# An antibody Fv against a DUF192 domain-containing protein

An arginine in a target loop lay between two aspartates of the starting antibody, one from each variable domain. The target was a DUF192 domain-containing protein from Betaproteobacteria. All structures and outcomes described here were computed, and none was tested by experiment.

Target sequence: MRVLLSCLLLWFSSLVQAQAGLPVTELGIGMFRVQAEVADTQGSRARGLMYRRTLPAHTGMLFVFEQPAEQCFWMKNTLLPLSIAFIDDAGHIVNVEDMQPMTETSHCSAKPVRYALEMNQGWFQSKGFGPGTPVRGIVR

Starting Fv: VH: EVQLVESGGGLVQPGGSLRLSCAASGYTFSDYSMNWVRQAPGKGLEWMGWINTELDLTIYADSVKGRFTFSLDTSKSTAYLQMNSLRAEDTAVYYCARDDPVIGMDYWGQGTLVTVSS VL: DIQMTQSPSSLSASVGDRVTITCKASQNIVLSLAWYQQKPGKAPKALIYSASYLHSGVPYRFSGSGSGTDFTLTISSLQPEDFATYYCQQNYQPPDTFGQGTKVEIK

A model of the two together, with the target as the first chain:
């Protein structure tokens, strides 16, 4: 039913209860609880936060890759000023990059990572989060 | 202090055109996008669209797409709304509202009334 | 398009009363919800952003809560200056959409 629902309902588009919203998970970083949409498919990762005009306080997008690798991000079609934290398999931040809207400059992880978290620009720095900071609540 | 002042409203006949202005002050104009929102008399709020001040990019609501055009003059810190092919149902108070990526529409102008009537 | 449904459409309350207004989104909007206050003849004023954060200068008697599809604005002790119409609005994805409004009348 779920597989059938996702395939057929894209055809109808009007079955709102199965609307292709991304899964949402809660992460813990320091004392903050972050509500993150999860991009764990090729399509959802490629789209990311493109075309979004507003990103609420303490919300973001968690990118999940199938295996650790150097991951590179750019801001093509992305209207929001964002920061990205690259996160290793142990759930620790490797590096943080500030990214300018609508640029194709590559921002890459400093070593192989399985996860990346995009937040509003400055979110990590303003809270003193950086390399070594644990990100709790990431689900395989 | 952030201030937005709309102007250019008035009475216009159906099929006519009108240009509204939104003069911004108290902040760096290029750091924020601009929304346009209207409110028909006695009715709720209707988002009409958005224009980015740095990225030549606009989004229009379907109700105004093709008839209305947003533009900017950054040297004057002013946003413009060009309305063409006006209809009676376009009668409303027209607001501009600054767009913050976290807060959304954080500051609004006082509005300008457009009346479309014969 | 994401539909926003407010309840009730109007209410009457006394000074000092606790008032709650609800807003339902037709799909998950996470926390992408704002509340506005509009007094007669005036522009809307930002009250709450990101579902629960007060805008600068907004009295603490206002609070917002909720996530996903169900959201609430609460006025803990209604004051005479709170006579207004209140709107919720989603900014999760274009087009931005507003609830139909809730008119609060003070007895």
């Amino acid at each position: 039913m779920r597989v059938l629902l996702s395939c057929l309902l894209l055809w109808f588009s009007s079955l709102v209860q199965a609307q292709a919203g991304l899964p949402v998970t809660e992460l813990g970083i320091g004392m903050f609880r972050v509500q993150a949409e999860v991009a764990d498919t090729q399509g959802s990762r490629a789209r990311g936060l493109m075309y979004r005009r507003t990103l609420p306080a303490h919300t973001g997008m968690l990118f999940v890759f199938e295996q650790p690798a150097e991951q590179c991000f750019w801001m093509k079609n992305t209207l929001l000023p964002l920061s990205i934290a690259f996160i290793d398999d142990a759930g620790h931040i490797v590096n943080v990059e500030d990214m300018q809207p609508m640029t194709e400059t590559s921002h890459c992880s400093a070593k192989p990572v399985r996860y990346a978290l995009e937040m509003n620009q400055g979110w990590f720095q303003s809270k003193g989060f950086g390399p070594g900071t644990p990100v709790r609540g990431i689900v395989r | 202090e952030v201030q937005l002042v709309e102007s250019g409203g008035g009475l216009v006949q159906p099929g006519g055109s009108l240009r509204l202005s939104c003069a911004a002050s108290g902040y760096t104009f290029s750091d924020y996008s601009m929304n346009w929102v209207r409110q028909a008399p006695g009715k709720g709020l209707e988002w009409m669209g958005w224009i980015n001040t740095e990225l030549d990019l606009t989004i229009y609501a379907d109700s105004v797409k093709g008839r209305f055009t947003f533009s900017l003059d950054t040297s004057k810190s002013t946003a413009y709304l060009q309305m063409n092919s006006l209809r009676a149902e376009d009668t409303a108070v027209y607001y501009c509202a600054r767009d913050d990526p976290v807060i959304g529409m954080d500051y609004w102008g006082q509005g300008t009334l457009v009346t479309v009537s014969s | 398009d994401i539909q926003m449904t407010q309840s009730p459409s109007s209410l009457s309350a006394s000074v000092g009363d606790r008032v709650t207004i609800t807003c339902k989104a037709s799909q998950n909007i996470v926390l992408s919800l704002a509340w506005y206050q509009q007094k007669p003849g005036k522009a809307p004023k930002a009250l709450i952003y990101s579902a629960s954060y007060l805008h600068s200068g907004v009295p603490y008697r206002f609070s917002g809560s909720g996530s996903g599809t169900d959201f609430t604005l609460t006025i803990s002790s209604l004051q005479p200056e709170d006579f207004a119409t209140y709107y919720c609005q989603q900014n999760y994805q274009p087009p931005d959409t507003f609830g139909q409004g809730t008119k609060v009348e003070i007895k």

Numbering is sequential along each chain. Antibody residues are labelled VH or VL, and all others belong to the target. The arginine, Arg53, formed salt bridges with VH Asp99 and VL Asp96, hydrogen-bonded to VH Asn35 and rested against VH Trp50.

## 1. Serine in place of VH Asn52

After serine was put in place of VH Asn52, the Fv was predicted to bind about as before. Neither residue made a lasting target contact from this CDR-H2 position, and the starting design was retained.

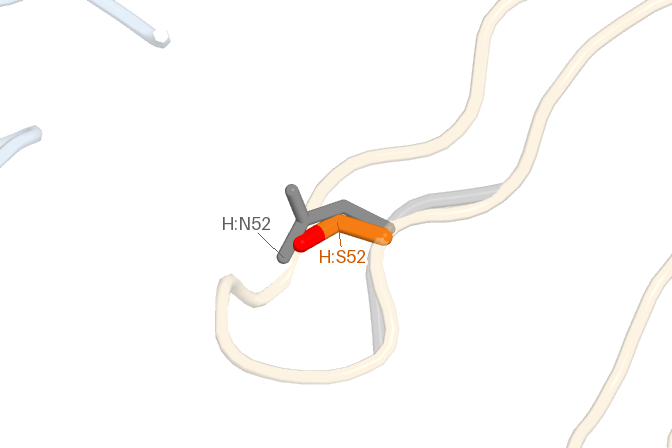
Serine (orange) in place of VH Asn52 (gray), with no target residue (blue in other close-ups) near enough to draw. The close-ups each come from a single predicted structure, whose polar contacts are dashed; only those that persist from model to model count as bonds in the text.

## 2. Valine in place of VH Leu57

With valine in place of VH Leu57, the Fv was predicted to bind more strongly. Both CDR-H2 side chains lay against Leu79, but with valine, VH Leu55 also reached that residue. The shorter side chain may have let the loop settle more closely on this hydrophobic patch. The replacement was carried forward.

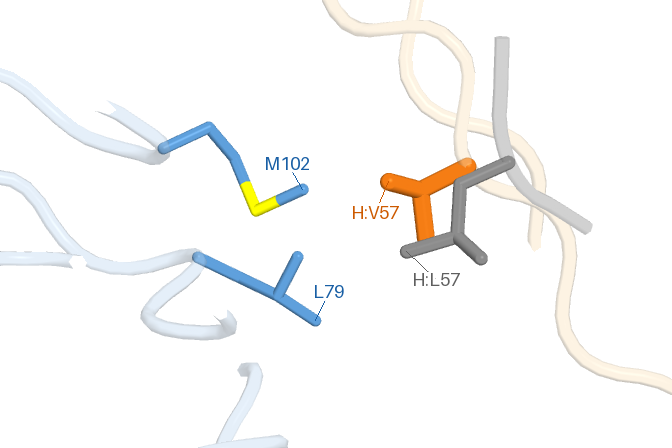
Valine in place of VH Leu57, with target Leu79 and Met102.

## 3. Threonine in place of VH Val102

The form with threonine in place of VH Val102 performed worse in prediction than the best design so far and was dropped. Contact between this CDR-H3 position and Ala57 persisted. Threonine resembles valine in shape but exchanges a methyl for a hydroxyl, which probably suited the nonpolar contact less well.

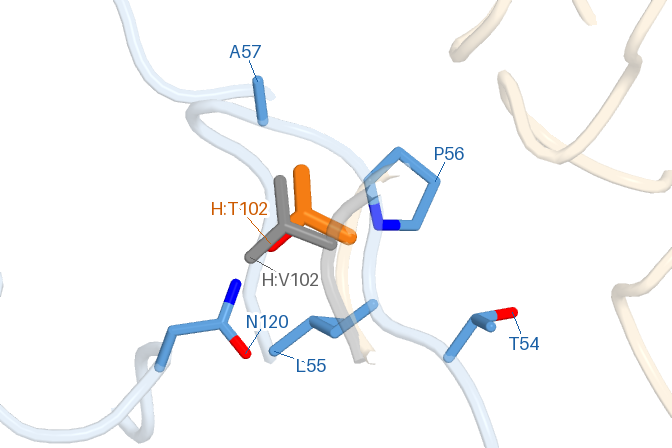
Threonine in place of VH Val102, with target Pro56, Ala57 and Asn120.

## 4. Tryptophan in place of VH Val102

Given tryptophan in place of VH Val102, the design was expected to fall short of the best so far. The indole kept Ala57 and reached Asn120, but VH Leu55 lost Leu79, VL Val30 lost Val24 and VL Leu31 lost Gln35. Its bulk may have shifted both domains on the target. Valine stayed.

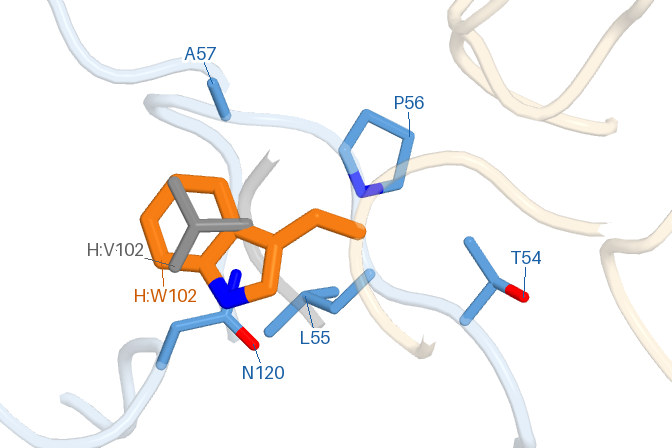
Tryptophan in place of VH Val102, with target Pro56, Ala57 and Asn120.

## 5. Glutamate in place of VL Tyr92

After glutamate was put in place of VL Tyr92, the Fv was predicted to bind far more loosely. The CDR-L3 tyrosine had lain against Glu37 and Arg52 and hydrogen-bonded to both. The new design could not be placed reliably on the target and was discarded. Loss of the ring and repulsion from Glu37 were plausible causes.

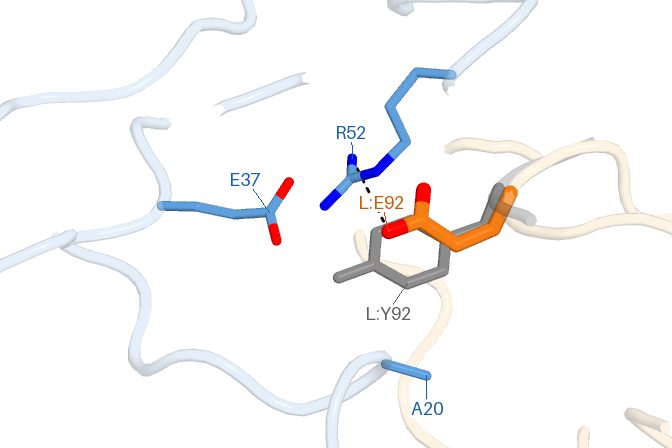
Glutamate in place of VL Tyr92, with target Ala20, Glu37 and Arg52.

## 6. Alanine in place of VH Thr58

With alanine in place of VH Thr58, modelled binding was about as strong as before, and threonine was kept. Neither residue engaged the target steadily from CDR-H2. VH Leu55 parted from Leu79 without evident cost, suggesting that this contact alone did not explain the gain in design 2.

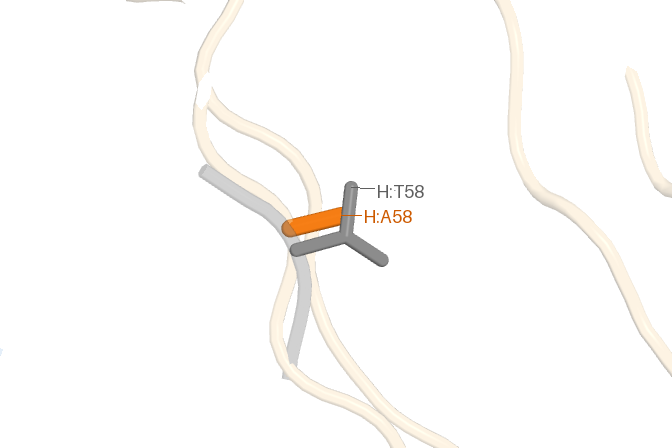
Alanine in place of VH Thr58, with no target residue close enough to show.

## 7. Valine in place of VH Pro101

The form with valine in place of VH Pro101 was computed to be on a par with the best design so far and was not adopted. This CDR-H3 position hydrogen-bonded to target Leu55, backbone to backbone, with either side chain. Valine also touched Leu80, to no apparent benefit.

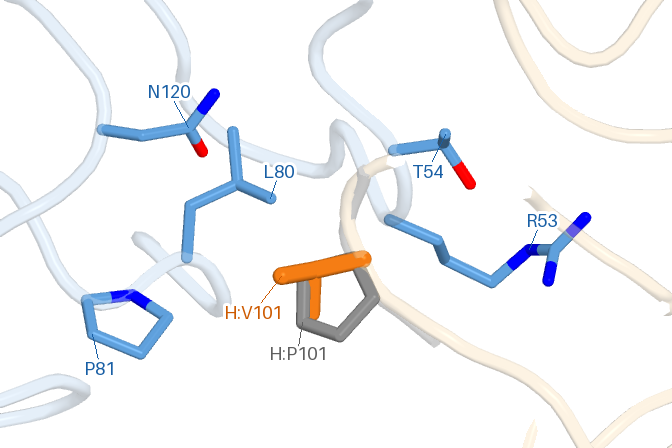
Valine in place of VH Pro101, with target Thr54, Leu80 and Pro81.

## 8. Serine in place of VL Asp96

Given serine in place of VL Asp96, the design was expected to fall far short of the best so far. The CDR-L3 aspartate had formed a salt bridge with Arg53, which neutral serine cannot do. No dependable bound arrangement emerged, so the lost charge pairing was only the probable cause. Aspartate was retained.

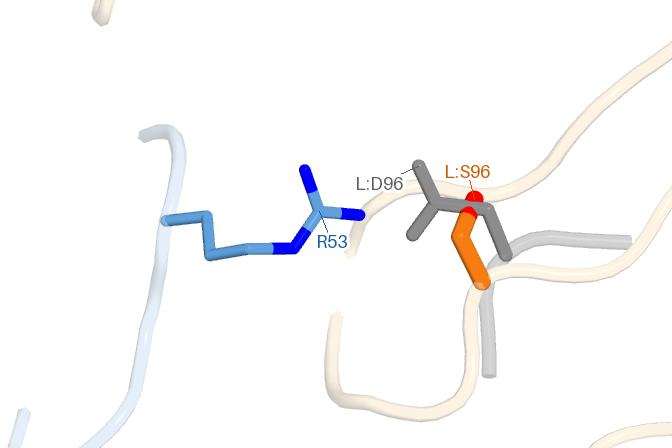
Serine in place of VL Asp96, with target Arg53.

## 9. Aspartate in place of VL Tyr92

After aspartate was put in place of VL Tyr92, predicted binding was much looser, and the design was set aside. Aspartate formed a salt bridge with Arg52 but gave up the ring's packing and brought a negative charge close to Glu37. VL Asn91 gained a backbone hydrogen bond to Thr54, while VL Leu31 lost Gln35. The new bonds apparently could not offset these costs.

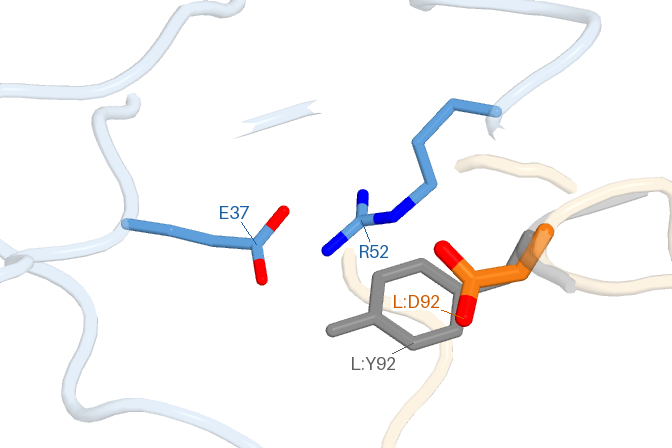
Aspartate in place of VL Tyr92, with target Glu37 and Arg52.

## 10. Valine in place of VL Pro95

With valine in place of VL Pro95, the Fv was predicted to bind far more strongly. Neither residue had a steady target contact, but neighbouring VL Pro94 now met Tyr51 and made a backbone hydrogen bond to Arg53. Removing the second of two consecutive prolines may have freed CDR-L3 to fit the target loop. This became the best design so far.

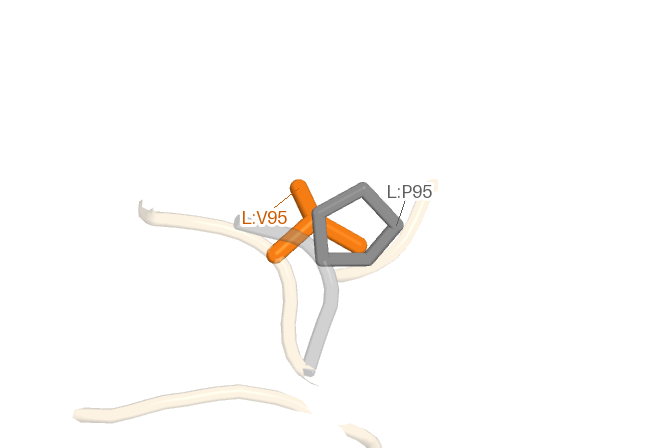
Valine in place of VL Pro95, with no target residue within drawing distance.

## 11. Threonine in place of VH Pro101

The form with threonine in place of VH Pro101 roughly matched the best design so far in prediction, so proline stayed. Like valine, threonine preserved the backbone bond to target Leu55 and reached Leu80. VL Tyr92 also gained a backbone hydrogen bond to Arg52. The main chain seemed to matter most at this CDR-H3 position.

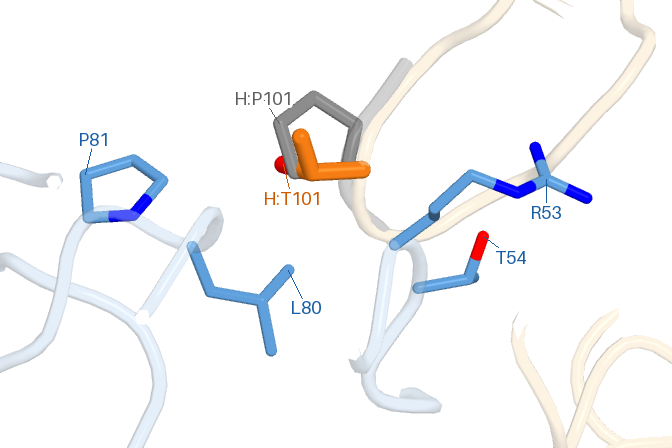
Threonine in place of VH Pro101, with target Thr54, Leu80 and Pro81.

## 12. Glutamate in place of VH Asp99

Given glutamate in place of VH Asp99, the design was expected to equal the best so far and was not taken forward. The longer CDR-H3 acid kept the salt bridge to Arg53 and touched Thr54, while VL Asn91 exchanged its packing against Thr54 for hydrogen bonding. The extra length appeared tolerable with the charge preserved.

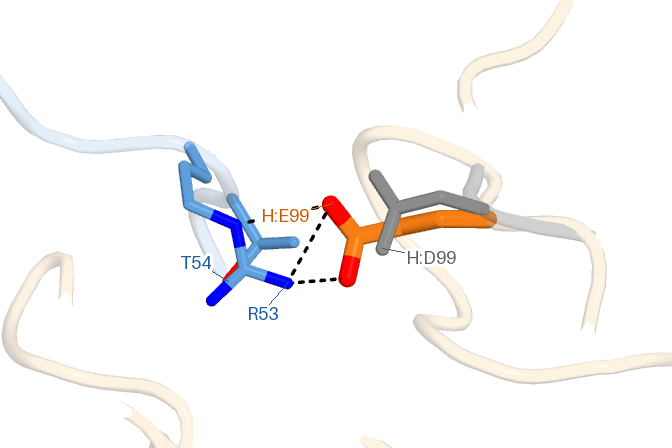
Glutamate in place of VH Asp99, with target Arg53 and Thr54.

## 13. Serine in place of VL Leu31

After serine was put in place of VL Leu31, the Fv was predicted to bind more loosely. The CDR-L1 leucine had spanned Gln35, Pro56 and Thr59. Serine hydrogen-bonded to Gln35 and still touched Pro56, but no longer reached Thr59. Elsewhere, VL Tyr53 gained His58 and VL Val30 lost Val24. The polar bond probably did not repay the lost nonpolar surface, and leucine was kept.

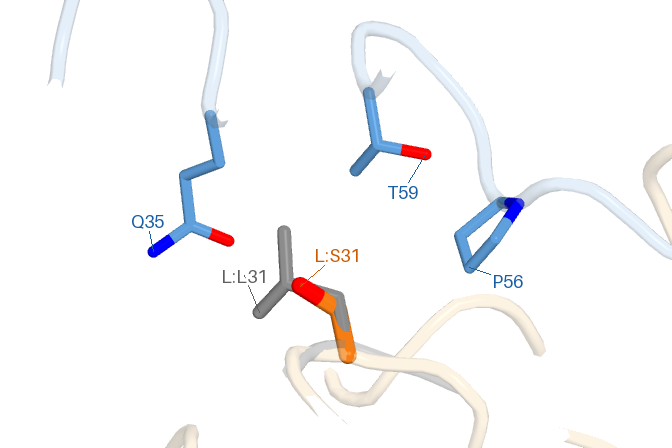
Serine in place of VL Leu31, with target Gln35, Pro56 and Thr59.

## 14. Alanine in place of VL Tyr92

With alanine in place of VL Tyr92, modelled binding was far weaker, and tyrosine remained. Its packing and hydrogen bonding with Glu37 and Arg52 gave way to only a backbone bond to Arg52. Because alanine is uncharged, the result suggested that losing tyrosine was costly even without repulsion from Glu37.

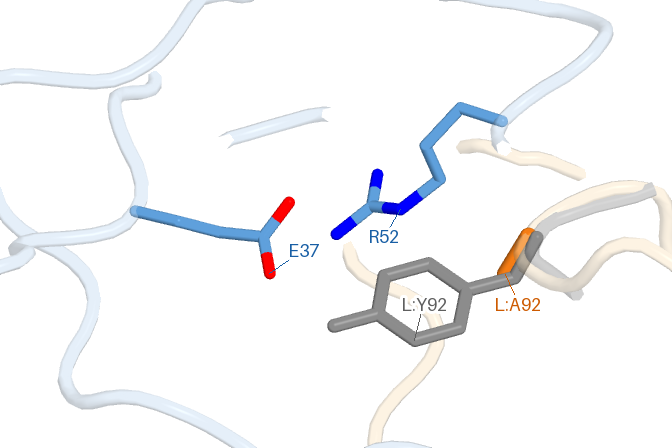
Alanine in place of VL Tyr92, with target Glu37 and Arg52.

## 15. Isoleucine in place of VL Leu31

The form with isoleucine in place of VL Leu31 was predicted to perform on a par with the best design so far and was not adopted. It kept Pro56 and Thr59 but lost Gln35. In CDR-L2, VL Ser50 lost its contacts with Pro56 and Ala57, and VL Tyr53 left Ala57. Similar hydrophobic bulk may have sufficed, although the contacts did not explain why these losses cost so little.

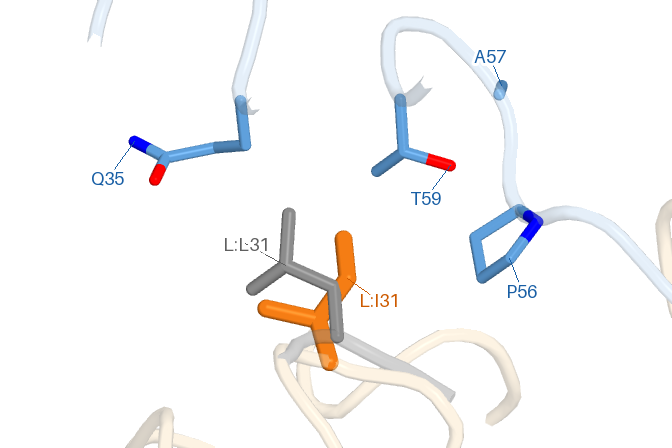
Isoleucine in place of VL Leu31, with target Gln35, Pro56, Ala57 and Thr59.

## 16. Tyrosine in place of VH Leu55

Given tyrosine in place of VH Leu55, the design was expected to equal the best so far, and leucine stayed. Both CDR-H2 residues contacted Met102. Tyrosine also lay against target Pro101 and hydrogen-bonded to its backbone, while VH Pro101 gained Pro81. These added contacts brought no clear predicted advantage.

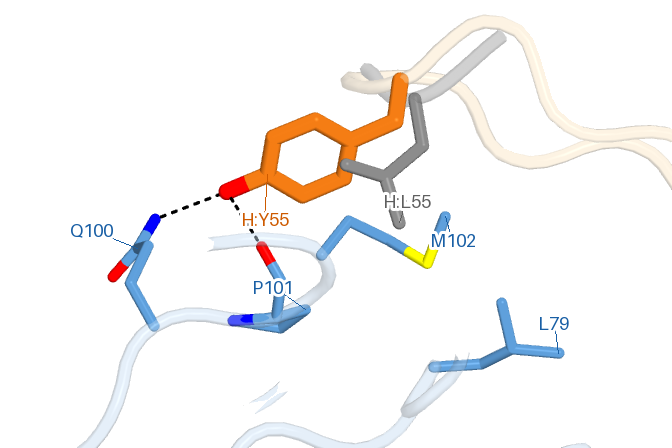
Tyrosine in place of VH Leu55, with target Leu79, Pro101 and Met102.

## The best design and what the predictions favored

Best design overall: VH: EVQLVESGGGLVQPGGSLRLSCAASGYTFSDYSMNWVRQAPGKGLEWMGWINTELDVTIYADSVKGRFTFSLDTSKSTAYLQMNSLRAEDTAVYYCARDDPVIGMDYWGQGTLVTVSS VL: DIQMTQSPSSLSASVGDRVTITCKASQNIVLSLAWYQQKPGKAPKALIYSASYLHSGVPYRFSGSGSGTDFTLTISSLQPEDFATYYCQQNYQPVDTFGQGTKVEIK

This Fv carried valine in place of both VH Leu57 and VL Pro95. It was predicted to bind far better than the starting design, and its interface was modelled with confidence.

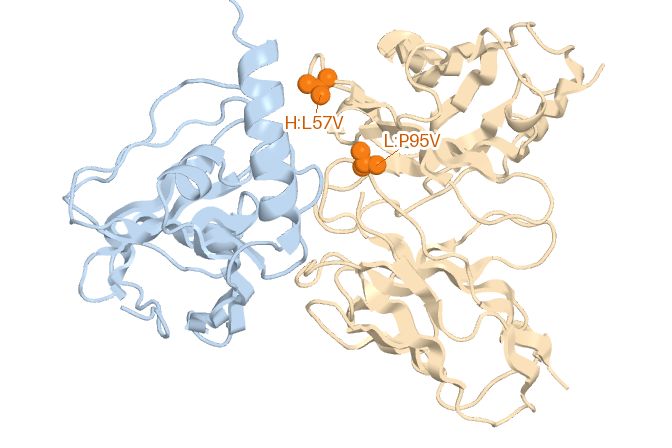
The whole complex, with the target pale blue, the Fv pale orange and the side chains of VH Val57 and VL Val95 as orange spheres.

The predictions favored an interface built around the target loop from Tyr51 to Ala57. Arg53 was paired with two acids, VL Asp96 and either aspartate or glutamate at VH position 99. Glu37 and Arg52 were best served by VL Tyr92, which offered both an aromatic surface and hydrogen bonding. Valine at VL position 95 gave the largest predicted gain, apparently by letting its neighbour reach the target.

Around this core, the predictions favored nonpolar side chains of suitable size: valine at VH position 57 against Leu79, valine at VH position 102 against Ala57, and leucine or isoleucine at VL position 31 over Pro56 and Thr59. VH position 101, which bonded through its backbone, accepted proline, valine or threonine.

The predictions argued against removing the charge of VL Asp96, exchanging VL Tyr92 for a small or acidic residue, making VL Leu31 small and polar, or adding polarity or bulk at VH Val102.